Side-chain substitutions in a minibinder against a MarR family regulator

The target was a MarR family transcriptional regulator from Pandoraea sputorum, or possibly one domain of it: MGLVRRLRREAERHDIPFSQISILGAIDRFRGAANPSLLAASEGLRSSNLAALLKRLDDDGLVLRERDVSDKRKTLVSLTDRGRTKLQEHRSRRDLWLNDMIRMHLSEREQEVLFKAGTLMERLALTTEQSVPDTGNPK

The starting design was a 76-residue minibinder: MSEEEKFKEYGPIISPIAKKLAEKYGLSSEKAKKAAIKGFLLFIVAFAFFEDKNSKQQFIAYFEDEFEYLIRKALQ

In silico complex, binder last:
Amino acid sequence: MGLVRRLRREAERHDIPFSQISILGAIDRFRGAANPSLLAASEGLRSSNLAALLKRLDDDGLVLRERDVSDKRKTLVSLTDRGRTKLQEHRSRRDLWLNDMIRMHLSEREQEVLFKAGTLMERLALTTEQSVPDTGNPK
Amino acid sequence: MSEEEKFKEYGPIISPIAKKLAEKYGLSSEKAKKAAIKGFLLFIVAFAFFEDKNSKQQFIAYFEDEFEYLIRKALQ
């Protein structure tokens, strides 16, 4: 798959690891309410794996961990300015790649095919989850 | 697991998430269609960036968070 190979080359040149970017995005989504328990649940990670990721991000100056003023047993997790910049750089590079792929390589008709493919995948997912309707039996 | 097998396993998440977000933000049929196209390409980006040691839940969380970001940005 030539597209996947090109994107992987760009990611290797410019991005931090997937799990780190995923955590930065989650912290941003929680808008100041992020804590290790919420992040672990959101990412489907065990507490120890999340703690290791947060320590690495903290060591790199991308996140800040502070005690919750209202509950000293809780830790709040936020992005530093550098962490916010890393997330924005990732999002900007991705947006450019998406727009280039759509505009330079897909005609309007091919974009419609792509939309229909997504719709077909949804239909197939619903069919495998639900029982097959009885053919020829009105009830 | 081969790239094809991963694509088959993860591909079905795209449309349910696209539908969920289109409803959340009240997207018109045309905007929902454009969002779904970008969602599929975002899936390819996430899939290319995703490492074998990462969990499926990490993939879904990243994809949904970033897809929502794209939708919100497009509404500005």

The site on the target was mostly helical. The binder's second helix lay along hydrophobic target residues, including Leu7, Leu98, Ile102, Leu114 and Phe115. Its third helix ran past target Phe18 and Glu43 and faced a basic region containing Arg29, Arg91 and Arg94, while its first helix reached target Arg8 and Glu122. All structures and binding effects described here were predicted by computation, and none was measured. Each step was made on the best design so far and compared with it.

Step 1 combined A36F and Y69M, and the modelled interface deteriorated sharply. Binder Ala36 had rested against target Phe115, and binder Tyr69 against target Arg91. The variant could not be placed reliably, so its contacts were unknown. A phenyl ring may have been too large for the alanine's space, or methionine a poor replacement for a ring beside arginine, but the effects could not be separated. Both substitutions were dropped.

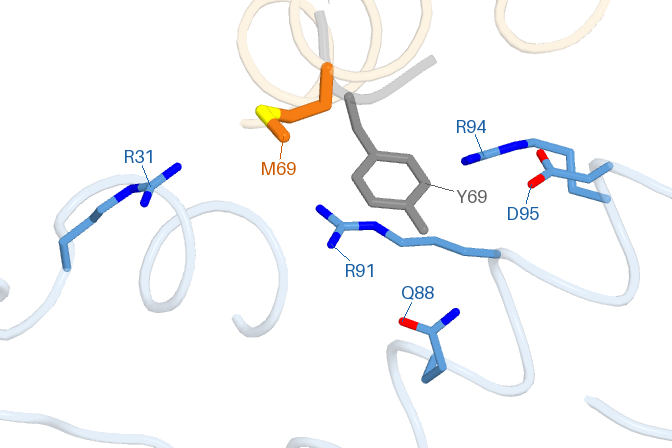
Y69M with the variant laid onto the earlier pose near target Arg91, Arg94 and Asp95, showing the old side chain in gray, the new in orange and target residues in blue. Each close-up shows one of several predicted models, with close polar atoms joined by dashes; the discussion ignores those that don't recur across predictions.

In step 2, A61P gave a much lower predicted affinity. Binder Ala61, in the third helix, had only grazed target Ser42 and Glu43, yet the proline variant had no dependable binding position. Proline lacks the backbone amide hydrogen that a helix needs, so it probably distorted this one. Alanine stayed.

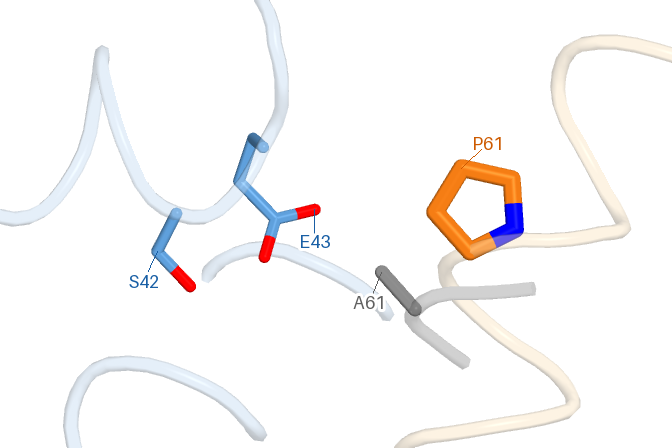
A61P beside target Ser42 and Glu43.

Step 3 introduced F49V, which lowered predicted affinity and was discarded. Binder Phe49, in the second helix, had contacted target Ala11, Phe18 and His90. Valine still met Ala11 and Phe18 but no longer reached His90. Binder Val45 also lost target Arg94, and binder Lys19 lost its salt bridge to target Glu122. The larger ring seemed necessary to span this pocket.

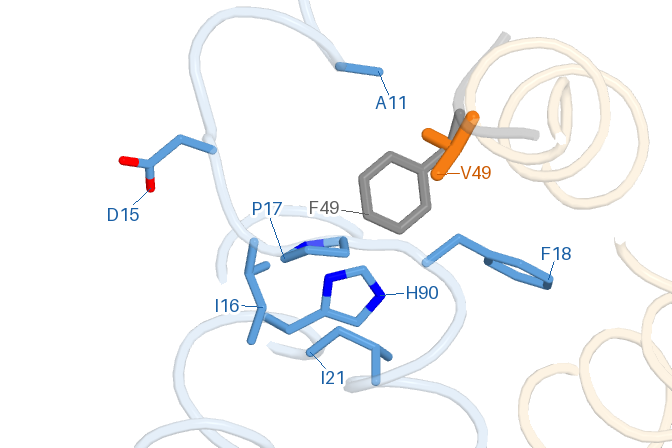
F49V among target Ala11, Phe18, Ile21 and His90.

With E51N in step 4, predicted affinity was essentially unchanged. Binder Glu51 sat in a loop, only brushing target Pro17 and Phe18, and asparagine made no lasting contact. Binder Phe50 lost its packing with target Phe18, as did binder Glu66 with target Arg91, at no evident cost. The charge at this peripheral position appeared to matter little, and the substitution was not kept.

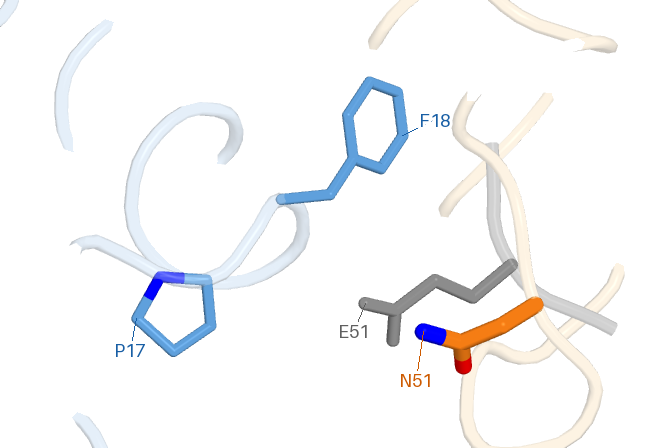
E51N near target Pro17 and Phe18.

The substitution in step 5 was E66R, and the modelled interface deteriorated severely. Binder Glu66, in the third helix, had lain against target Arg91 and Arg94 and formed salt bridges with both. No trustworthy complex emerged with arginine, which presumably replaced that attraction with repulsion. It was rejected.

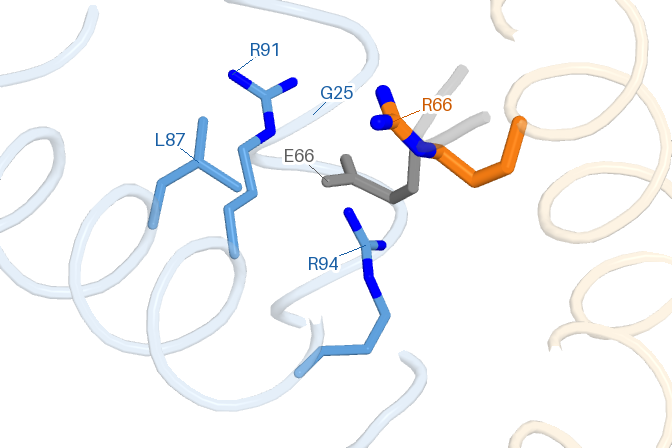
E66R with target Leu87, Arg91 and Arg94.

Step 6 tried E66Y at the same position, and predicted affinity was again far lower. This variant also lacked a reliable placement and was dropped. Tyrosine is uncharged, so repulsion alone could not explain both results. The shared loss of the carboxylate that paired with target Arg91 and Arg94 was a likelier cause, perhaps aggravated by the larger side chains.

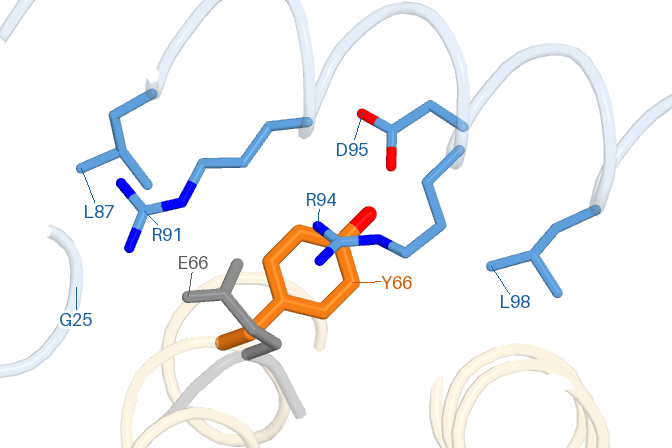
E66Y with the variant laid onto the earlier pose, near target Arg91, Arg94 and Asp95.

Step 7 made E3R, and the modelled interface improved. Binder Glu3, at the start of the first helix, had formed a salt bridge with target Arg8, whereas arginine held no consistent contact. Elsewhere, binder Tyr62 gained a hydrogen bond to target Arg94 and binder Ile37 reached target Ile102, while binder Lys19 parted from target Glu122 and binder Ile44 from target Leu3. The local contacts did not explain the gain, though a small shift of the whole binder might have. This variant became the best design so far.

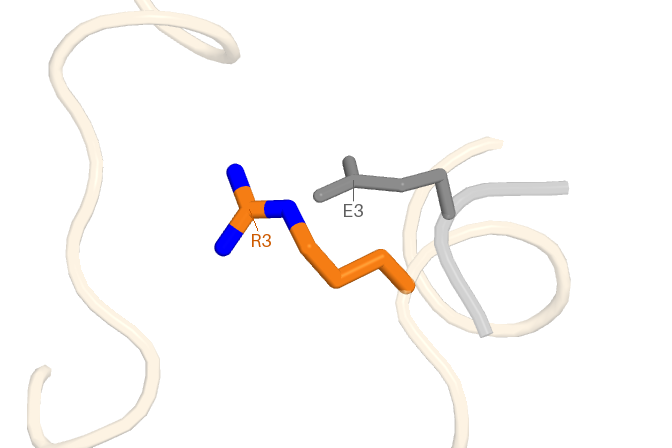
E3R with the old binder laid onto the new pose, and no target residue close enough to be drawn.

Step 8 paired F59H with E66K, and predicted affinity fell steeply. Binder Phe59 had been at the fringe of target Phe18, while binder Glu66 had paired with target Arg91 and Arg94. The variant found no convincing position on the target. Losing the carboxylate fitted the earlier results at position 66, but a polar histidine in place of Phe59 could also have disturbed the binder's own packing. Neither was retained.

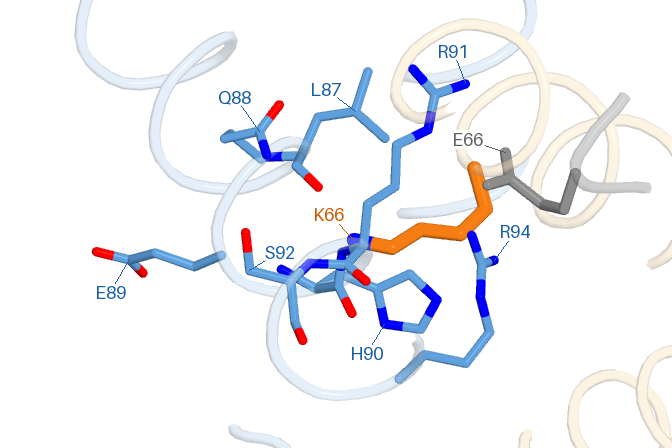
E66K with the variant laid onto the earlier pose, near target His90, Arg91 and Arg94.

Q57N, in step 9, caused a large deterioration of the modelled interface. Binder Gln57, in the third helix, had hydrogen-bonded to the backbone of target Ala41 and lain against Glu43 and Gly44. Asparagine kept only the Gly44 contact. Farther away, binder Lys38 lost target Ile102 and binder Leu41 lost target Leu114. Asparagine carries the same amide on a chain one carbon shorter, which suggested that reach mattered here. Glutamine was kept.

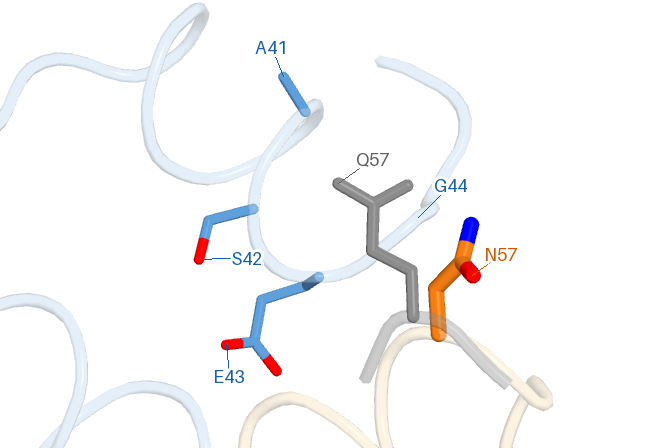
Q57N beside target Ala41, Ser42, Glu43 and Gly44.

In step 10, L41K left predicted affinity far lower and was abandoned. Binder Leu41, in the second helix, had nestled among target Leu98, Ile102 and Leu114, and the lysine variant could not be positioned with any certainty. Burying a charge among hydrocarbon side chains strips it of water without offering a partner, the probable reason for the loss.

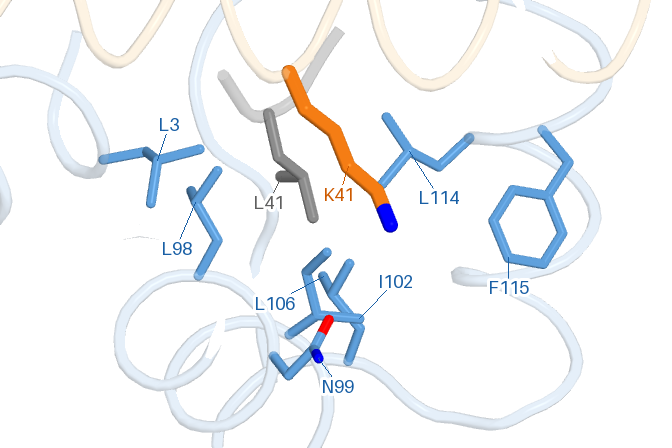
L41K among target Leu98, Ile102, Leu106 and Leu114.

Step 11 brought V45F and a higher predicted affinity. Binder Val45, one helical turn beyond Leu41, had been touching target Leu7 and Trp97. Phenylalanine kept both and extended to target His90 and Arg94, although binder Ile37 lost target Ile102 and binder Leu41 lost target Leu98. The ring apparently filled space that valine had left open, offering a broad face to aromatic and arginine neighbours. V45F joined E3R in the best design so far.

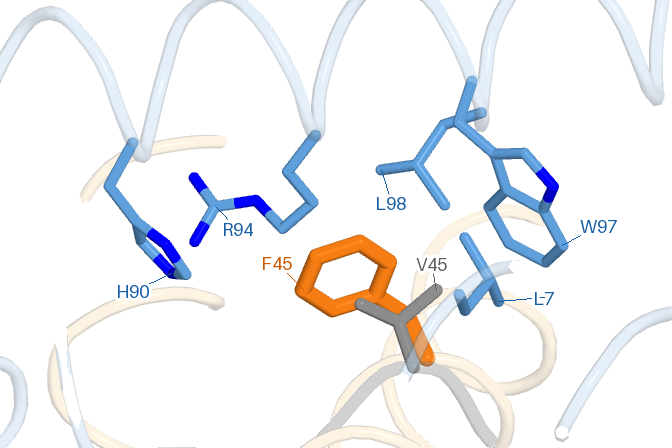
V45F with target Leu7, His90, Arg94 and Trp97.

Step 12 combined I44V and E64Q, and the modelled interface was about as good as before. Binder Ile44 had made only glancing contact with target Trp97, and valine was similarly loose against target Leu3, Val4, Leu7 and Trp97. Binder Glu64 had skimmed target Arg29, while glutamine had no persistent partner. Binder Ile37 regained target Ile102. Neither original side chain had been closely engaged, which may explain the tolerance, and the pair was not carried forward.

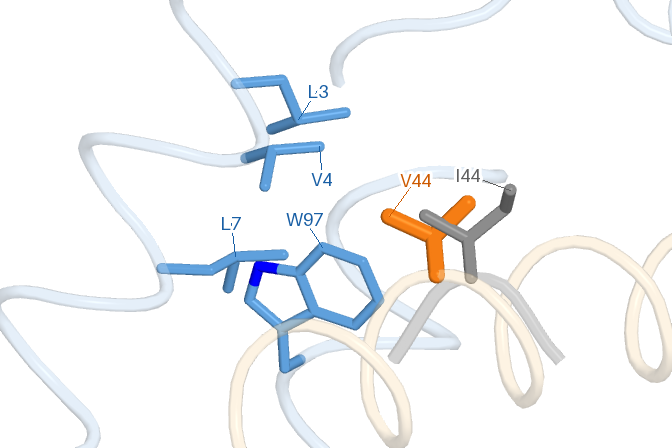
I44V near target Leu3, Val4, Leu7 and Trp97.

With D65N in step 13, the modelled interface improved. Binder Asp65, in the third helix, had formed a salt bridge with target Arg29. Asparagine hydrogen-bonded to that arginine instead and also settled against target Gly25 and Ala26. Binder Ala61 gained contact with target Glu43 and binder Ile37 with target Phe115, although binder Gln57 lost its bond to target Ala41 and binder Lys24 came near the like charge of Arg29. In the starting model Asp65 had been close to the acidic Glu43, so a neutral amide may have eased repulsion and been easier to bury. D65N was carried forward.

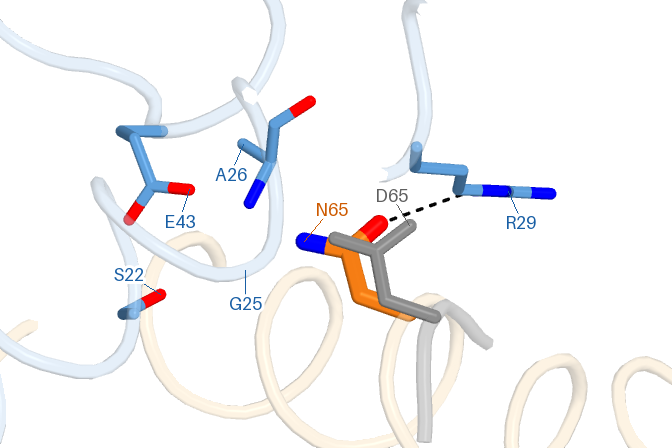
D65N with target Gly25, Ala26, Arg29 and Glu43.

Step 14 made S15A and F40M together, and predicted affinity rose. Binder Ser15, in the first helix, had been only marginally in contact with target Gly118 and Glu122, whereas alanine sat against Met121 and Glu122. In the second helix, methionine kept binder Phe40's contacts with target Leu114 and Met121 and added Gly118. Alanine favors helices, and flexible methionine may have followed the shallow surface at the glycine better than a rigid ring. Neither could be credited alone, and both entered the best design so far.

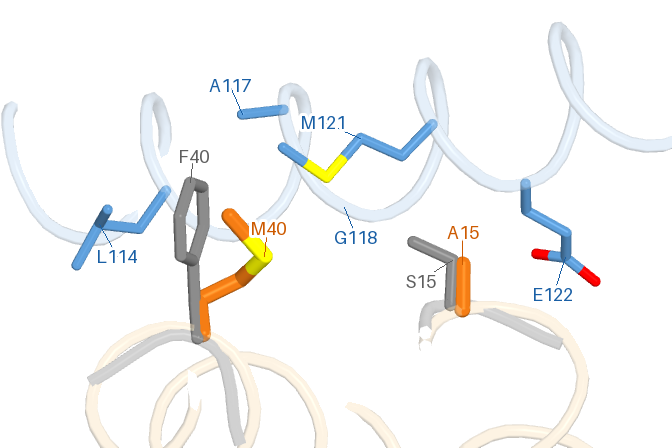
F40M and S15A beside target Leu114, Gly118, Met121 and Glu122.

P16K in step 15 made no appreciable difference to predicted affinity. Binder Pro16, in the first helix, had rested on target Ala125. Lysine instead reached target Glu129 and formed a salt bridge. Binder Gln57 recovered its bond to target Ala41, while binder Ala48 lost target Leu7. An ion pair at the edge of a site competes with water, which may be why it brought no net gain. Proline remained.

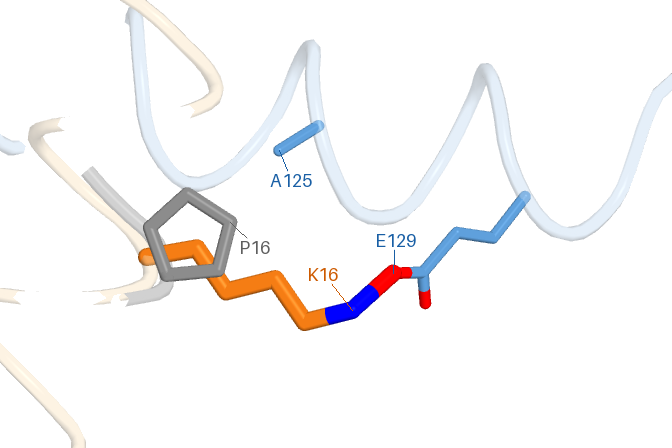
P16K near target Ala125 and Glu129.

In step 16, K73R left the modelled interface at much the same level. Binder Lys73, near the end of the third helix, had formed a salt bridge with target Asp95, which arginine only just reached. The positive charge was preserved, and the exact pairing seemed to count for little. The substitution was not adopted.

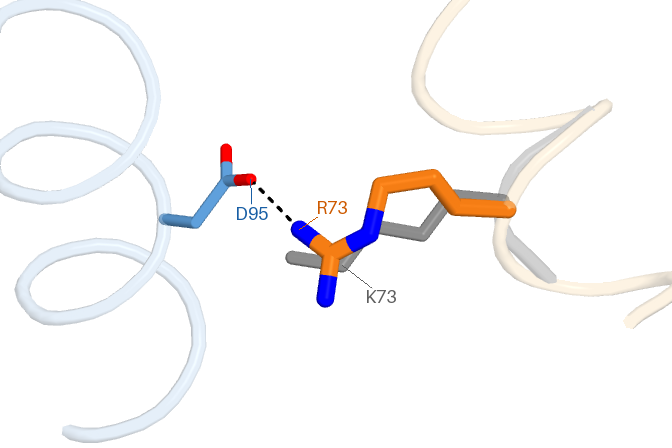
K73R beside target Asp95.

Step 17 introduced I37Q, and predicted affinity was lower. Binder Ile37, in the second helix, had fitted against target Gln111 and Phe115, but glutamine only brushed Phe115 and Gly118. Binder Lys33 lost its salt bridge to target Glu112, and binder Lys38 and Leu41 lost target Ile102 and Trp97, respectively. New contacts from binder Arg3 and Ala48 to target Arg8 did not compensate. A polar amide probably suited the face of Phe115 poorly and loosened this end of the helix, so isoleucine stayed.

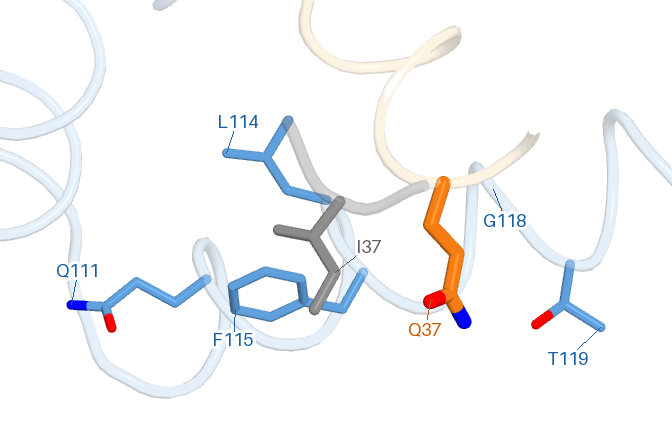
I37Q near target Gln111, Phe115 and Gly118.

The best design overall came from step 14 and carried E3R, S15A, F40M, V45F and D65N. Its interface was modelled with confidence, and its predicted affinity was far higher than that of the starting design. Its sequence was: MSREEKFKEYGPIIAPIAKKLAEKYGLSSEKAKKAAIKGMLLFIFAFAFFEDKNSKQQFIAYFENEFEYLIRKALQ

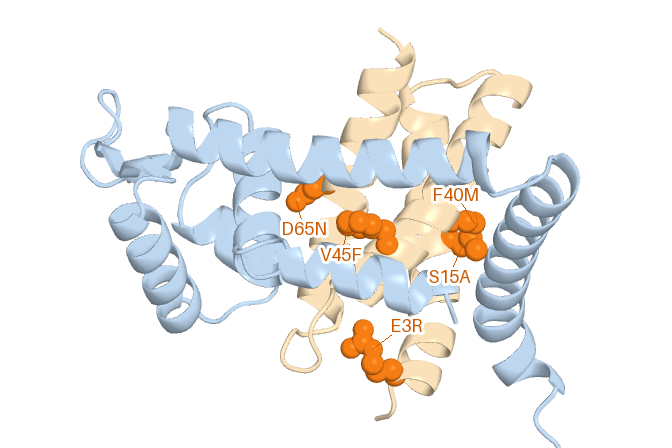
The whole final complex, with the target in pale blue, the binder in pale orange and the side chains that differ from the start as orange spheres.

The predictions favored a hydrophobic face on the binder's second helix: isoleucine at 37 against target Phe115, leucine at 41 near target Ile102 and Leu114, and aromatic rings at 45 and 49 spanning the surface from target Leu7 and Trp97 to Phe18 and His90. Alanine at 15 and methionine at 40 were favored as a pair near target Met121. Arginine at 3 was also preferred, for no clear structural reason.

On the third helix, the predictions favored precise polar partners: glutamate at 66 for target Arg91 and Arg94, the reach of glutamine at 57 beside target Glu43 and Gly44, and neutral asparagine at 65 next to target Arg29. They disfavored polar or charged replacements at 37 and 41, shorter side chains at 49 and 57, proline at 61 and every tested replacement of Glu66. Adding or loosening a peripheral salt bridge at 16 or 73 changed predicted affinity little, so close packing and well-matched polar groups in the heart of the site appeared to matter more.